# Reading a Nanobody Interface on a Sulfur Carrier Protein

The target is the molybdopterin synthase sulfur carrier subunit from Nitrosomonadales, and the binder is a nanobody. The site poses a mixed chemical problem. A greasy helical patch around the target's Ala36, Trp37 and Leu40 calls for nonpolar contact, yet close by lie acidic Asp26, Glu43, Glu51 and Asp52 and the polar amides of Gln47 and Asn50. A binder must bury one part without leaving the other unsatisfied.

All structures and binding effects described here are computed predictions; nothing was measured.

Target sequence: MKIEIVYFGKPRENLNISQETVDVPDESLTLTGLLAWLSLRGELWAQEMNEDRVRCAVNQEFAGLARPLNENDEIAITAHYHGCSEFWINDSRLRPIEPRFRENPCS

Starting nanobody, the first parent sequence: QVQLVESGGRLVQTGGSLRLSCAASGDTFGVIILGWFRQAPGKEREFVAAIHLRLGITYYADSVAGRFTISRDNAKNTVALQMNSLKPEDTAIYYCAALQRLGGGLARYYWGQGTQVTVSS

Modelled complex:
Amino acid sequence: MKIEIVYFGKPRENLNISQETVDVPDESLTLTGLLAWLSLRGELWAQEMNEDRVRCAVNQEFAGLARPLNENDEIAITAHYHGCSEFWINDSRLRPIEPRFRENPCS
Amino acid sequence: QVQLVESGGRLVQTGGSLRLSCAASGDTFGVIILGWFRQAPGKEREFVAAIHLRLGITYYADSVAGRFTISRDNAKNTVALQMNSLKPEDTAIYYCAALQRLGGGLARYYWGQGTQVTVSS
């Protein structure tokens, strides 16, 4: 299954990658399963792809971690802040039509 | 701390089979992935197989897919790697690994001491 991943905020900065296309081995993978799969790349990836640390969107809409992935999905991954104040903020570099965490969440 | 102890590594012939075992103990709360990495002489450590403990999803490197099977025994806090159709290029030290979710949004890998697998031609 081929998907596109776009990284924003802390994951983008700390992993030094803005986007990639990946071929995931399991057609039934969810967002949780994807984050775990990316974590297998190493400790830095495991730290950044921690589900307690990230917010995800699928095809420009916020998605819960149980969301199933489909062929050609675009997955946006960003971190919520260390602390509550960063949880909701979108990166000004996000595209205007993405969900960009327009909600004001607090963890 | 998570403590991981591997066992089962030995010398086997090409085409043979071997089963590795890893026992996890200590502070295992928050461990979400158990798996196996390996390191051959002169190479970097590489991913082999893993299982997501909550979802039950298994992951395999392309080089071992279809030949290796990871499984777990929840009652024994043990994961196993069944290795079939072994090749000389599977020769390596095999490390058990655990990914633990720590509080505060942090995560960390833990590693066992490793068990040597040698596949003779």
């Amino acid at each position: 299954m081929k998907i596109e991943i776009v990284y924003f905020g802390k994951p983008r900065e700390n992993l030094n990658i803005s986007q990639e296309t990946v071929d995931v081995p399991d057609e039934s993978l969810t967002l949780t399963g994807l984050l775990a799969w990316l974590s297998l790349r190493g400790e830095l990836w495991a730290q950044e792809m921690n589900e307690d640390r990230v917010r995800c969107a699928v095809n420009q809409e916020f998605a819960g971690l149980a969301r199933p992935l489909n062929e050609n999905d675009e997955i946006a991954i960003t971190a919520h802040y260390h602390g509550c104040s960063e949880f909701w903020i979108n990166d000004s570099r996000l595209r205007p039509i993405e969900p960009r965490f327009r909600e004001n969440p607090c963890s | 701390q998570v403590q991981l102890v591997e066992s089962g590594g030995r010398l086997v012939q090409t085409g043979g089979s071997l089963r590795l075992s890893c026992a996890a103990s200590g502070d295992t709360f928050g461990v979400i992935i158990l798996g196996w990495f390996r390191q051959a002489p002169g190479k970097e450590r590489e991913f082999v197989a893993a299982i997501h403990l909550r979802l039950g999803i298994t992951y395999y490197a392309d080089s071992v897919a279809g030949r290796f099977t990871i499984s777990r025994d929840n009652a024994k806090n043990t994961v196993a790697l069944q290795m079939n159709s072994l090749k000389p290029e599977d020769t390596a030290i095999y490390y058990c690994a655990a990914l633990q979710r720590l509080g505060g949004g942090l995560a960390r890998y833990y590693w066992g001491q490793g068990t040597q697998v040698t596949v003779s031609s």

Residues are numbered sequentially along each chain, not by an antibody scheme. Each candidate is compared with the current parent sequence, and replaces it only where the text says so.

## I33T/R101Y

Ile33 sits in the binder's CDR1 and Arg101 in its CDR3. Would I33T/R101Y strengthen how the binder grips the target?

Prediction: No, it weakens the grip severely, and the parent stays. In the parent, Ile33 packs against the target's Ala36 and Leu40, while Arg101 hydrogen-bonds Asn50 and forms salt bridges with Glu51 and Asp52. The candidate's model gives neither new residue a reliable placement. Threonine is smaller and more polar than isoleucine, probably a poorer match for the greasy patch, but the two mutations cannot be separated.

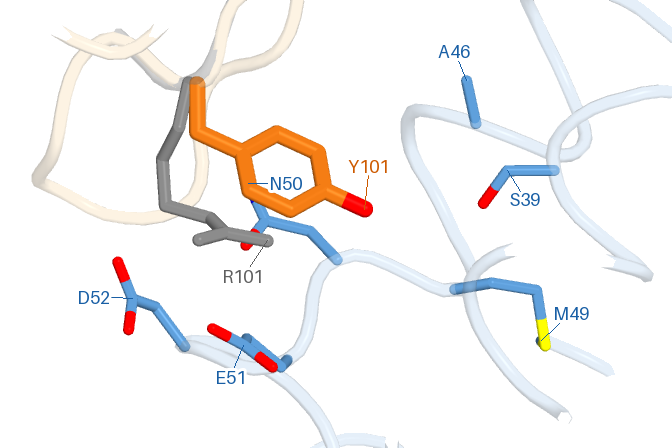
Close-up of R101Y near the target's Asn50, Glu51 and Asp52, with the old side chain gray, the new one orange and target residues blue. Each close-up shows one of several predicted models, with close polar atoms joined by dashes; only those that persist from model to model count as bonds in the text.

## L106N/Y109F

Both mutations fall in CDR3. How should the L106N/Y109F variant be ranked against the parent sequence in binding the target?

Prediction: Level with the parent, which is kept. Leu106 used its backbone to hydrogen-bond Asn50; Asn106 has no lasting contact. Tyr109's side chain hydrogen-bonded the backbone of Ser39, and Phe109, lacking the hydroxyl, cannot. Its ring still packs on Gly42 and Glu43, and now also on Ser39 and Leu40. Retained aromatic packing may offset the lost hydrogen bonds.

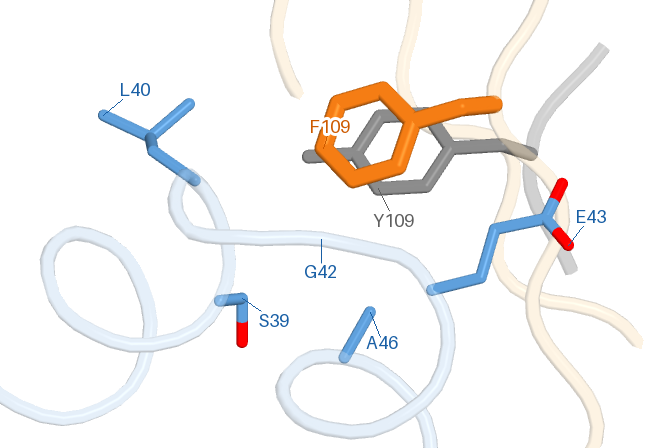
Close-up of Y109F with the target's Ser39, Leu40, Gly42 and Glu43.

## L55H/A107H

Leu55 belongs to CDR2 and Ala107 to CDR3. What would you expect if L55H/A107H were applied to the binder and then tested against the target?

Prediction: Expect much weaker binding, so the parent remains. Leu55 had packed on the target's Thr32, and Ala107 had offered a backbone hydrogen bond to Gln47. Neither histidine is positioned dependably in the model. Histidine is far bulkier than alanine, which may disturb the close approach at 107, though the share owed to each mutation is unknown.

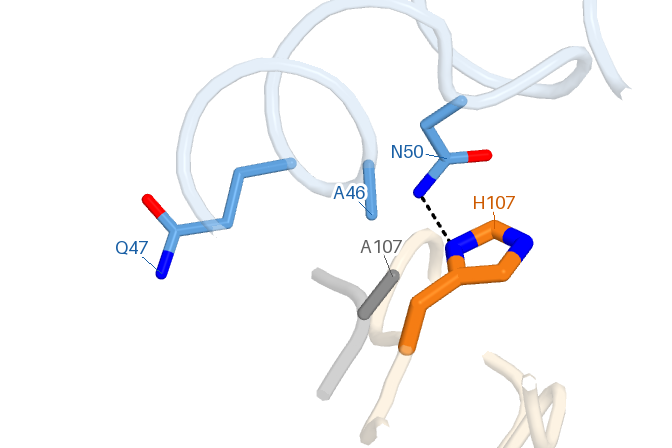
Close-up of A107H with the target's Ala46, Gln47 and Asn50.

## A50S/A107K

Ala50 is in CDR2, Ala107 in CDR3. Is A50S/A107K tolerated without loss of affinity?

Prediction: No, much of the affinity is lost, and the parent carries on. Ala50 had rested against the target's Leu40, while Ala107 reached Gln47 through its backbone. Both contacts become uncertain. Serine is about alanine's size but polar, so it may suit Leu40 less well; lysine's long side chain could equally be responsible.

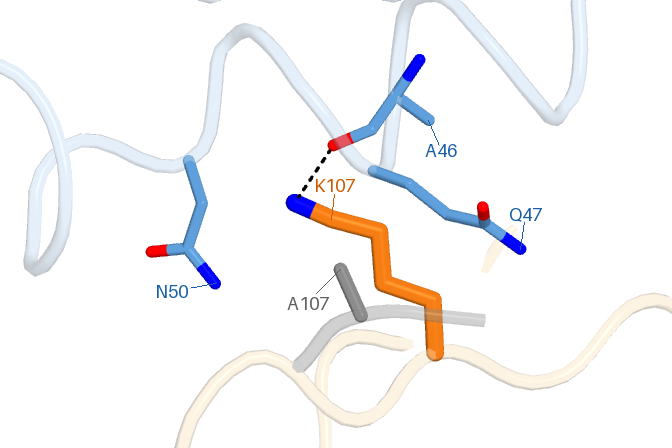
Close-up of A107K with the target's Ala46, Gln47 and Asn50.

## Y59T

Tyr59 lies in CDR2, and this mutation stands alone. Would Y59T strengthen how the binder grips the target?

Prediction: No, it weakens the grip greatly, leaving the parent in place. Tyr59 did two jobs: its ring packed on the target's Trp37 and Leu40, and its side chain hydrogen-bonded the backbone of Gly33. The model cannot place Thr59 with any certainty. Threonine has a hydroxyl but no aromatic ring, so lost packing is the likely reason.

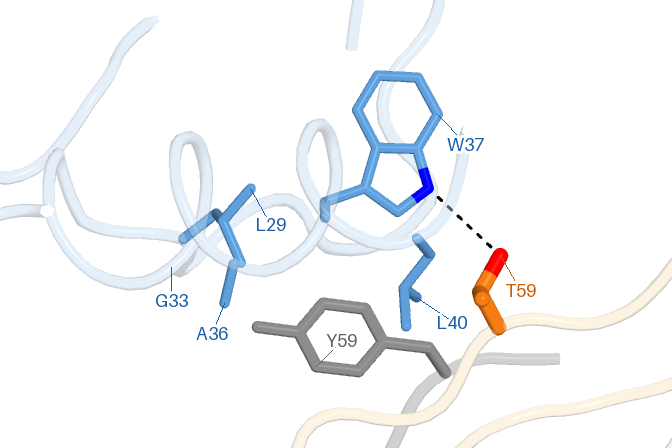
Close-up of Y59T with the target's Gly33, Trp37 and Leu40.

## A50T/R101L

This candidate pairs CDR2 position 50 with CDR3 position 101. How should the A50T/R101L variant be ranked against the parent sequence in binding the target?

Prediction: Far below the parent, which is retained. The parent's Ala50 touches Leu40, and its Arg101 engages Asn50, Glu51 and Asp52. Those interactions are no longer modelled with confidence. Leucine's side chain can neither carry charge nor hydrogen-bond, which plausibly leaves the target's polar group unanswered, though A50T may contribute too.

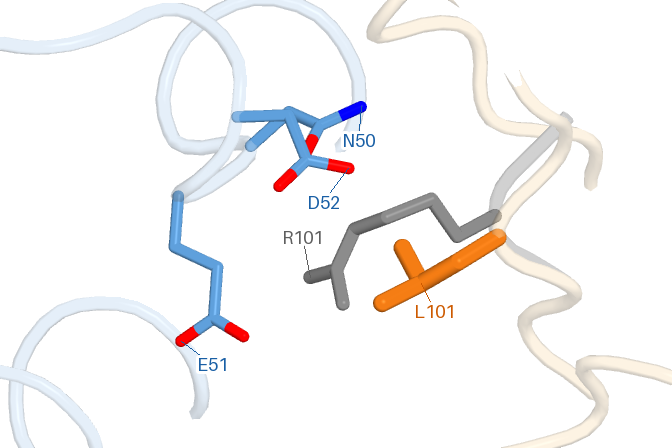
Close-up of R101L, laid onto the earlier design's pose, with the target's Asn50, Glu51 and Asp52.

## L99F/R101V

Both positions are in CDR3. What would you expect if L99F/R101V were applied to the binder and then tested against the target?

Prediction: Expect far weaker binding, likely, with the parent unchanged. Leu99 had packed on the target's Ala46, next to Arg101's contacts with Asn50, Glu51 and Asp52. Neither replacement finds a trustworthy position. Valine, like any purely aliphatic residue, has no side-chain means of meeting those polar partners. Whether the larger phenylalanine also does harm cannot be told.

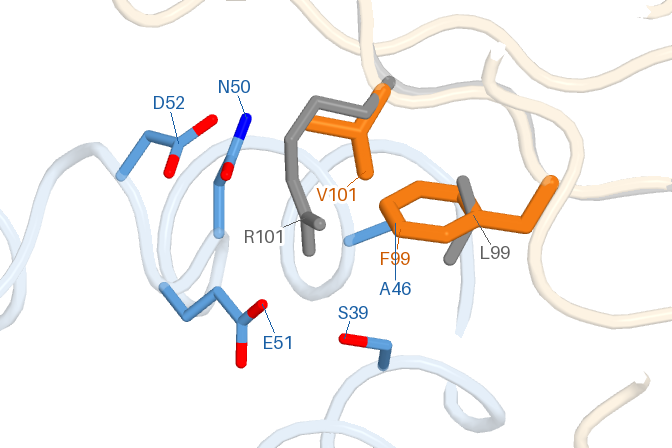
Close-up of L99F/R101V, laid onto the earlier design's pose, with the target's Ala46, Asn50, Glu51 and Asp52.

## A50M/G105E

Ala50 is in CDR2 and Gly105 in CDR3. Is A50M/G105E tolerated without loss of affinity?

Prediction: No, affinity falls heavily, and the parent is kept. Ala50 had met Leu40, and Gly105 had made a backbone hydrogen bond to Asn50. The model supports neither contact now. Glutamate brings a negative charge close to the target's acidic Asp52, a probable source of repulsion, but methionine's extra bulk is another candidate cause.

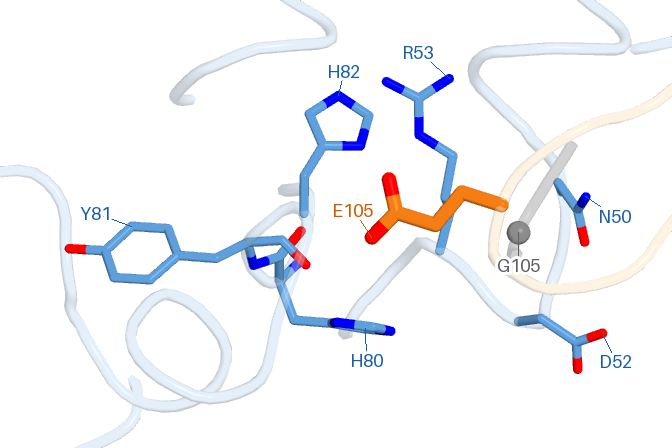
Close-up of G105E, laid onto the earlier design's pose, with the target's Asn50, Asp52 and Arg53.

## L55Q/L106V

Leu55 is in CDR2 and Leu106 in CDR3. Would L55Q/L106V strengthen how the binder grips the target?

Prediction: No, it weakens the grip by a wide margin, so the parent stands. Leu55 had packed on the target's Thr32; Leu106 had bonded to Asn50 through its backbone. Both sites lose a well-defined pose. Glutamine replaces a nonpolar side chain with a polar one, perhaps spoiling the packing at 55, but the pair leaves the blame shared.

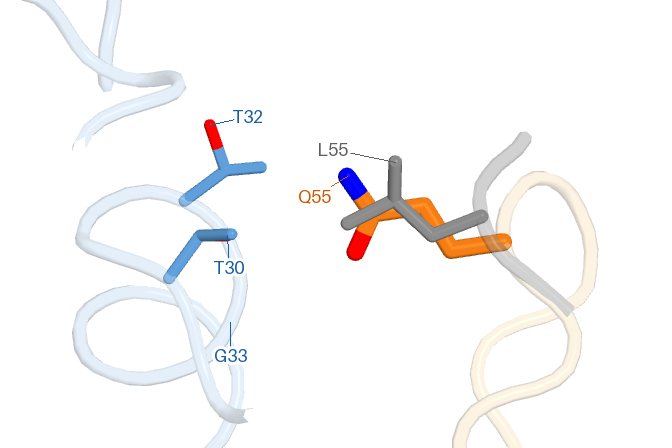
Close-up of L55Q with the target's Thr30, Thr32 and Gly33.

## A107S

Here Ala107, in CDR3, changes by itself. How should the A107S variant be ranked against the parent sequence in binding the target?

Prediction: Above the parent, so A107S is carried forward. The backbone hydrogen bond to Gln47 survives, and the serine side chain adds one to Asn50. Elsewhere, Arg101 gives up its salt bridges with Glu51 and Asp52 but gains hydrogen bonds to the backbones of Ala46 and Met49. Serine's small, polar side chain probably helps by reaching Asn50 without adding much bulk.

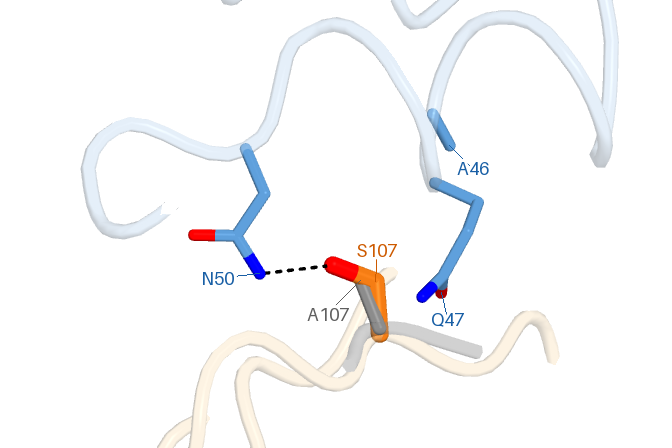
Close-up of A107S with the target's Ala46, Gln47 and Asn50.

## I57Q/T58L

These neighbors lie in CDR2. What would you expect if I57Q/T58L were applied to the binder, now carrying Ser107, and then tested against the target?

Prediction: Expect stronger binding, probably; both mutations join the parent. Ile57 had packed on the target's Glu27, whereas Gln57 hydrogen-bonds Asp26 and packs on Asp26 and Leu29. Thr58 had only a marginal contact with Glu27, and Leu58 has none that lasts. A polar amide plausibly suits Asp26 better than an aliphatic chain, though T58L is not tested separately.

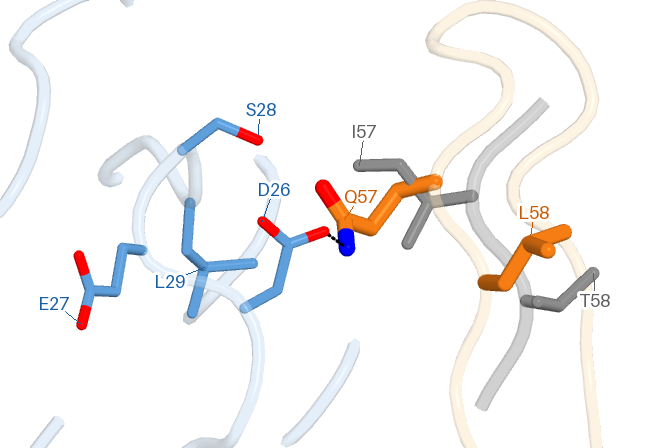
Close-up of I57Q/T58L with the target's Asp26, Glu27 and Leu29.

## Y59R/S107T

Tyr59 is in CDR2 and the newer Ser107 in CDR3. Is Y59R/S107T tolerated without loss of affinity?

Prediction: No, affinity drops drastically, and the parent is unchanged. Tyr59 had packed on Trp37 and Leu40 and bonded to Gly33's backbone. Ser107 had hydrogen-bonded Asn50 and the backbone of Ala46, besides its own backbone link to Gln47. None of this is reliably kept. Arginine lacks tyrosine's aromatic ring, a likely handicap here, though S107T could also matter.

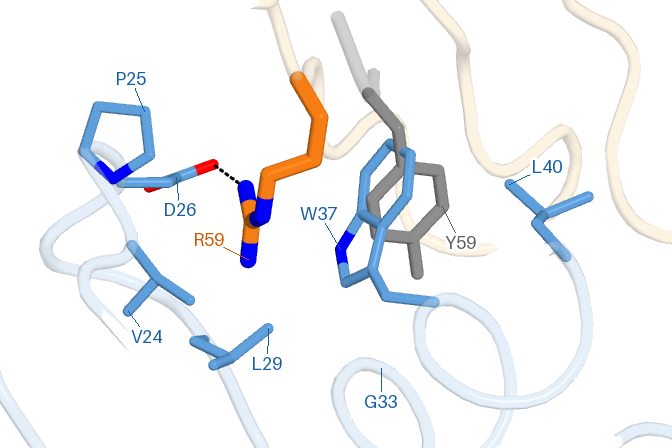
Close-up of Y59R with the target's Leu29, Gly33, Trp37 and Leu40.

## L55Y/S107E

Position 55 is in CDR2, position 107 in CDR3. Would L55Y/S107E strengthen how the binder grips the target?

Prediction: No, it weakens the grip profoundly, and the parent persists. Leu55's packing on Thr32 and Ser107's hydrogen bonds around Ala46, Gln47 and Asn50 are all left in doubt. Glutamate adds negative charge near the target's Glu51, so repulsion is a reasonable suspicion, but L55Y is not excluded.

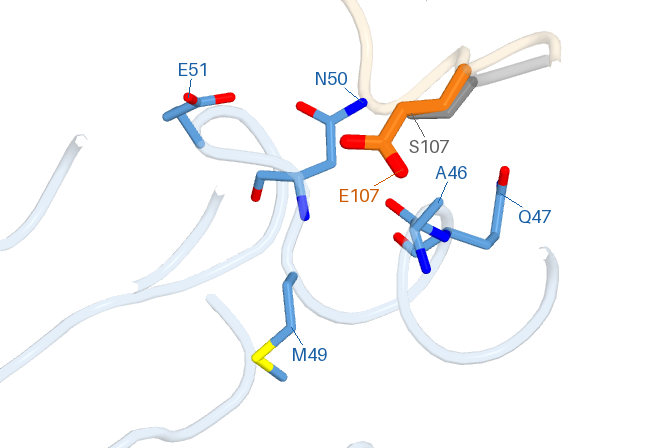
Close-up of S107E, laid onto the earlier design's pose, with the target's Ala46, Gln47, Asn50 and Glu51.

## R101S/S107A

Both CDR3 positions change, with 107 returning to its original alanine. How should the R101S/S107A variant be ranked against the parent sequence in binding the target?

Prediction: Below the parent, by a clear but not extreme margin, so neither mutation is kept. Arg101 had hydrogen-bonded Ser39 and the backbones of Ala46 and Met49, and paired with Glu51; Ser101 merely grazes Asn50 and Asp52. Ala107 keeps the backbone bond to Gln47 but loses the side-chain bonds. Serine is probably too short to do arginine's work, with the loss at 107 perhaps adding to the deficit.

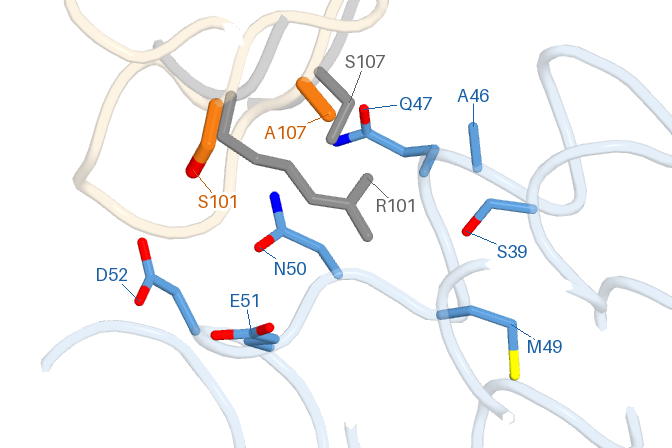
Close-up of R101S/S107A with the target's Ser39, Ala46, Asn50 and Glu51.

## I33V

Ile33, in CDR1, is the only residue altered. What would you expect if I33V were applied to the binder and then tested against the target?

Prediction: Expect markedly weaker binding; Ile33 is retained. Isoleucine packs on Ala36 and Leu40, but valine makes only faint contact with them, and Leu99 also stops packing on Ala46. Valine is nonpolar too, just smaller, so lost bulk is the likely explanation.

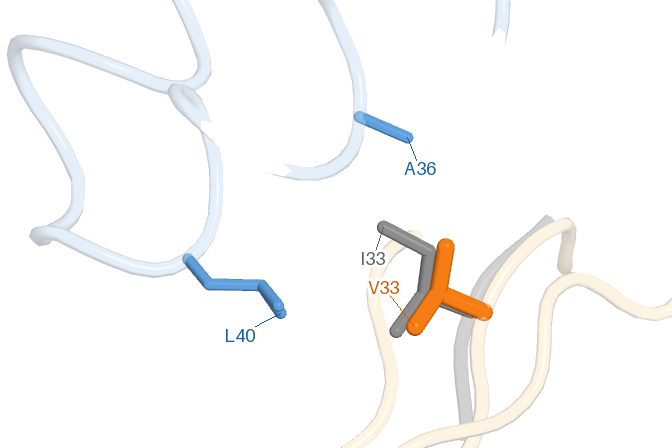
Close-up of I33V with the target's Ala36 and Leu40.

## Q57N/R101N

Gln57 is in CDR2 and Arg101 in CDR3. Is Q57N/R101N tolerated without loss of affinity?

Prediction: Yes, and affinity even improves; both mutations are adopted. Asn57 keeps the hydrogen bond to Asp26 and packing on Leu29. Asn101 keeps only a hydrogen bond to Asn50, giving up arginine's other contacts. Meanwhile Arg54 pairs with Glu51, and Tyr59 gains packing on Leu29 and Ala36. These rearrangements may compensate, but the contacts do not show which mutation drives the gain.

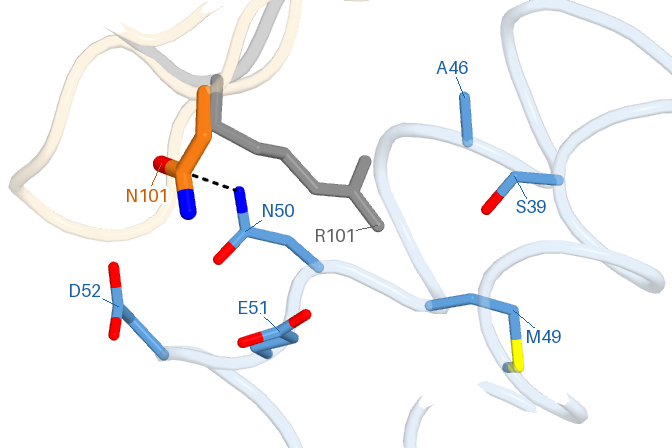
Close-up of R101N with the target's Ser39, Ala46, Asn50 and Glu51.

## The resulting design

The best design is this last one, carrying I57N/T58L/R101N/A107S relative to the start. It is predicted to bind far better than the starting nanobody.

Final sequence: QVQLVESGGRLVQTGGSLRLSCAASGDTFGVIILGWFRQAPGKEREFVAAIHLRLGNLYYADSVAGRFTISRDNAKNTVALQMNSLKPEDTAIYYCAALQNLGGGLSRYYWGQGTQVTVSS

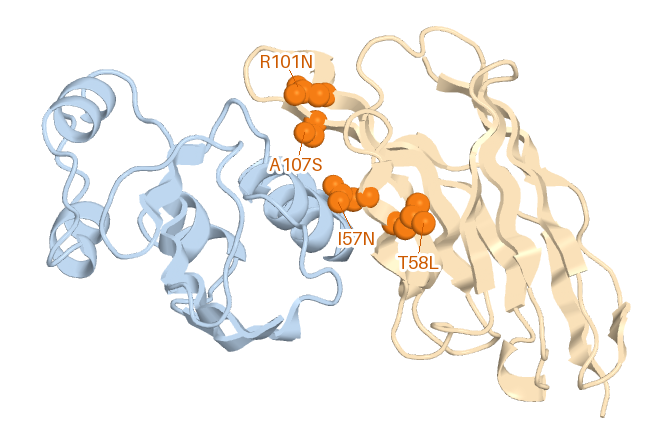
The whole final complex, with the target pale blue, the binder pale orange and side chains that differ from the start shown as orange spheres.

## What this target wants from a binder

The predictions favor a nonpolar core facing the target's Ala36, Trp37 and Leu40. Position 33 needs isoleucine's full bulk, since valine alone costs much of the predicted binding. Position 59 favors tyrosine: threonine alone fails badly in the model, and arginine fails in a pair. Keeping Ala50, Leu55 and Leu99 is the cautious choice, although their replacements were only tried alongside other mutations.

Around that core, the predictions favor small polar groups. Serine at 107 is the clearest case, improving on alanine by itself; histidine, lysine, threonine and glutamate there all appeared in losing pairs. At 57, glutamine and then asparagine both reach Asp26, each within a winning pair. At 101, arginine and asparagine both work in the model, while tyrosine, leucine, valine and serine came with losses. More contacts at that position did not guarantee a better prediction.

Avoid trimming Ile33 or removing the ring at 59, and be wary of acidic residues at 105 and 107, beside the target's own acids. Position 109 seems more forgiving, since phenylalanine with L106N held predicted binding level.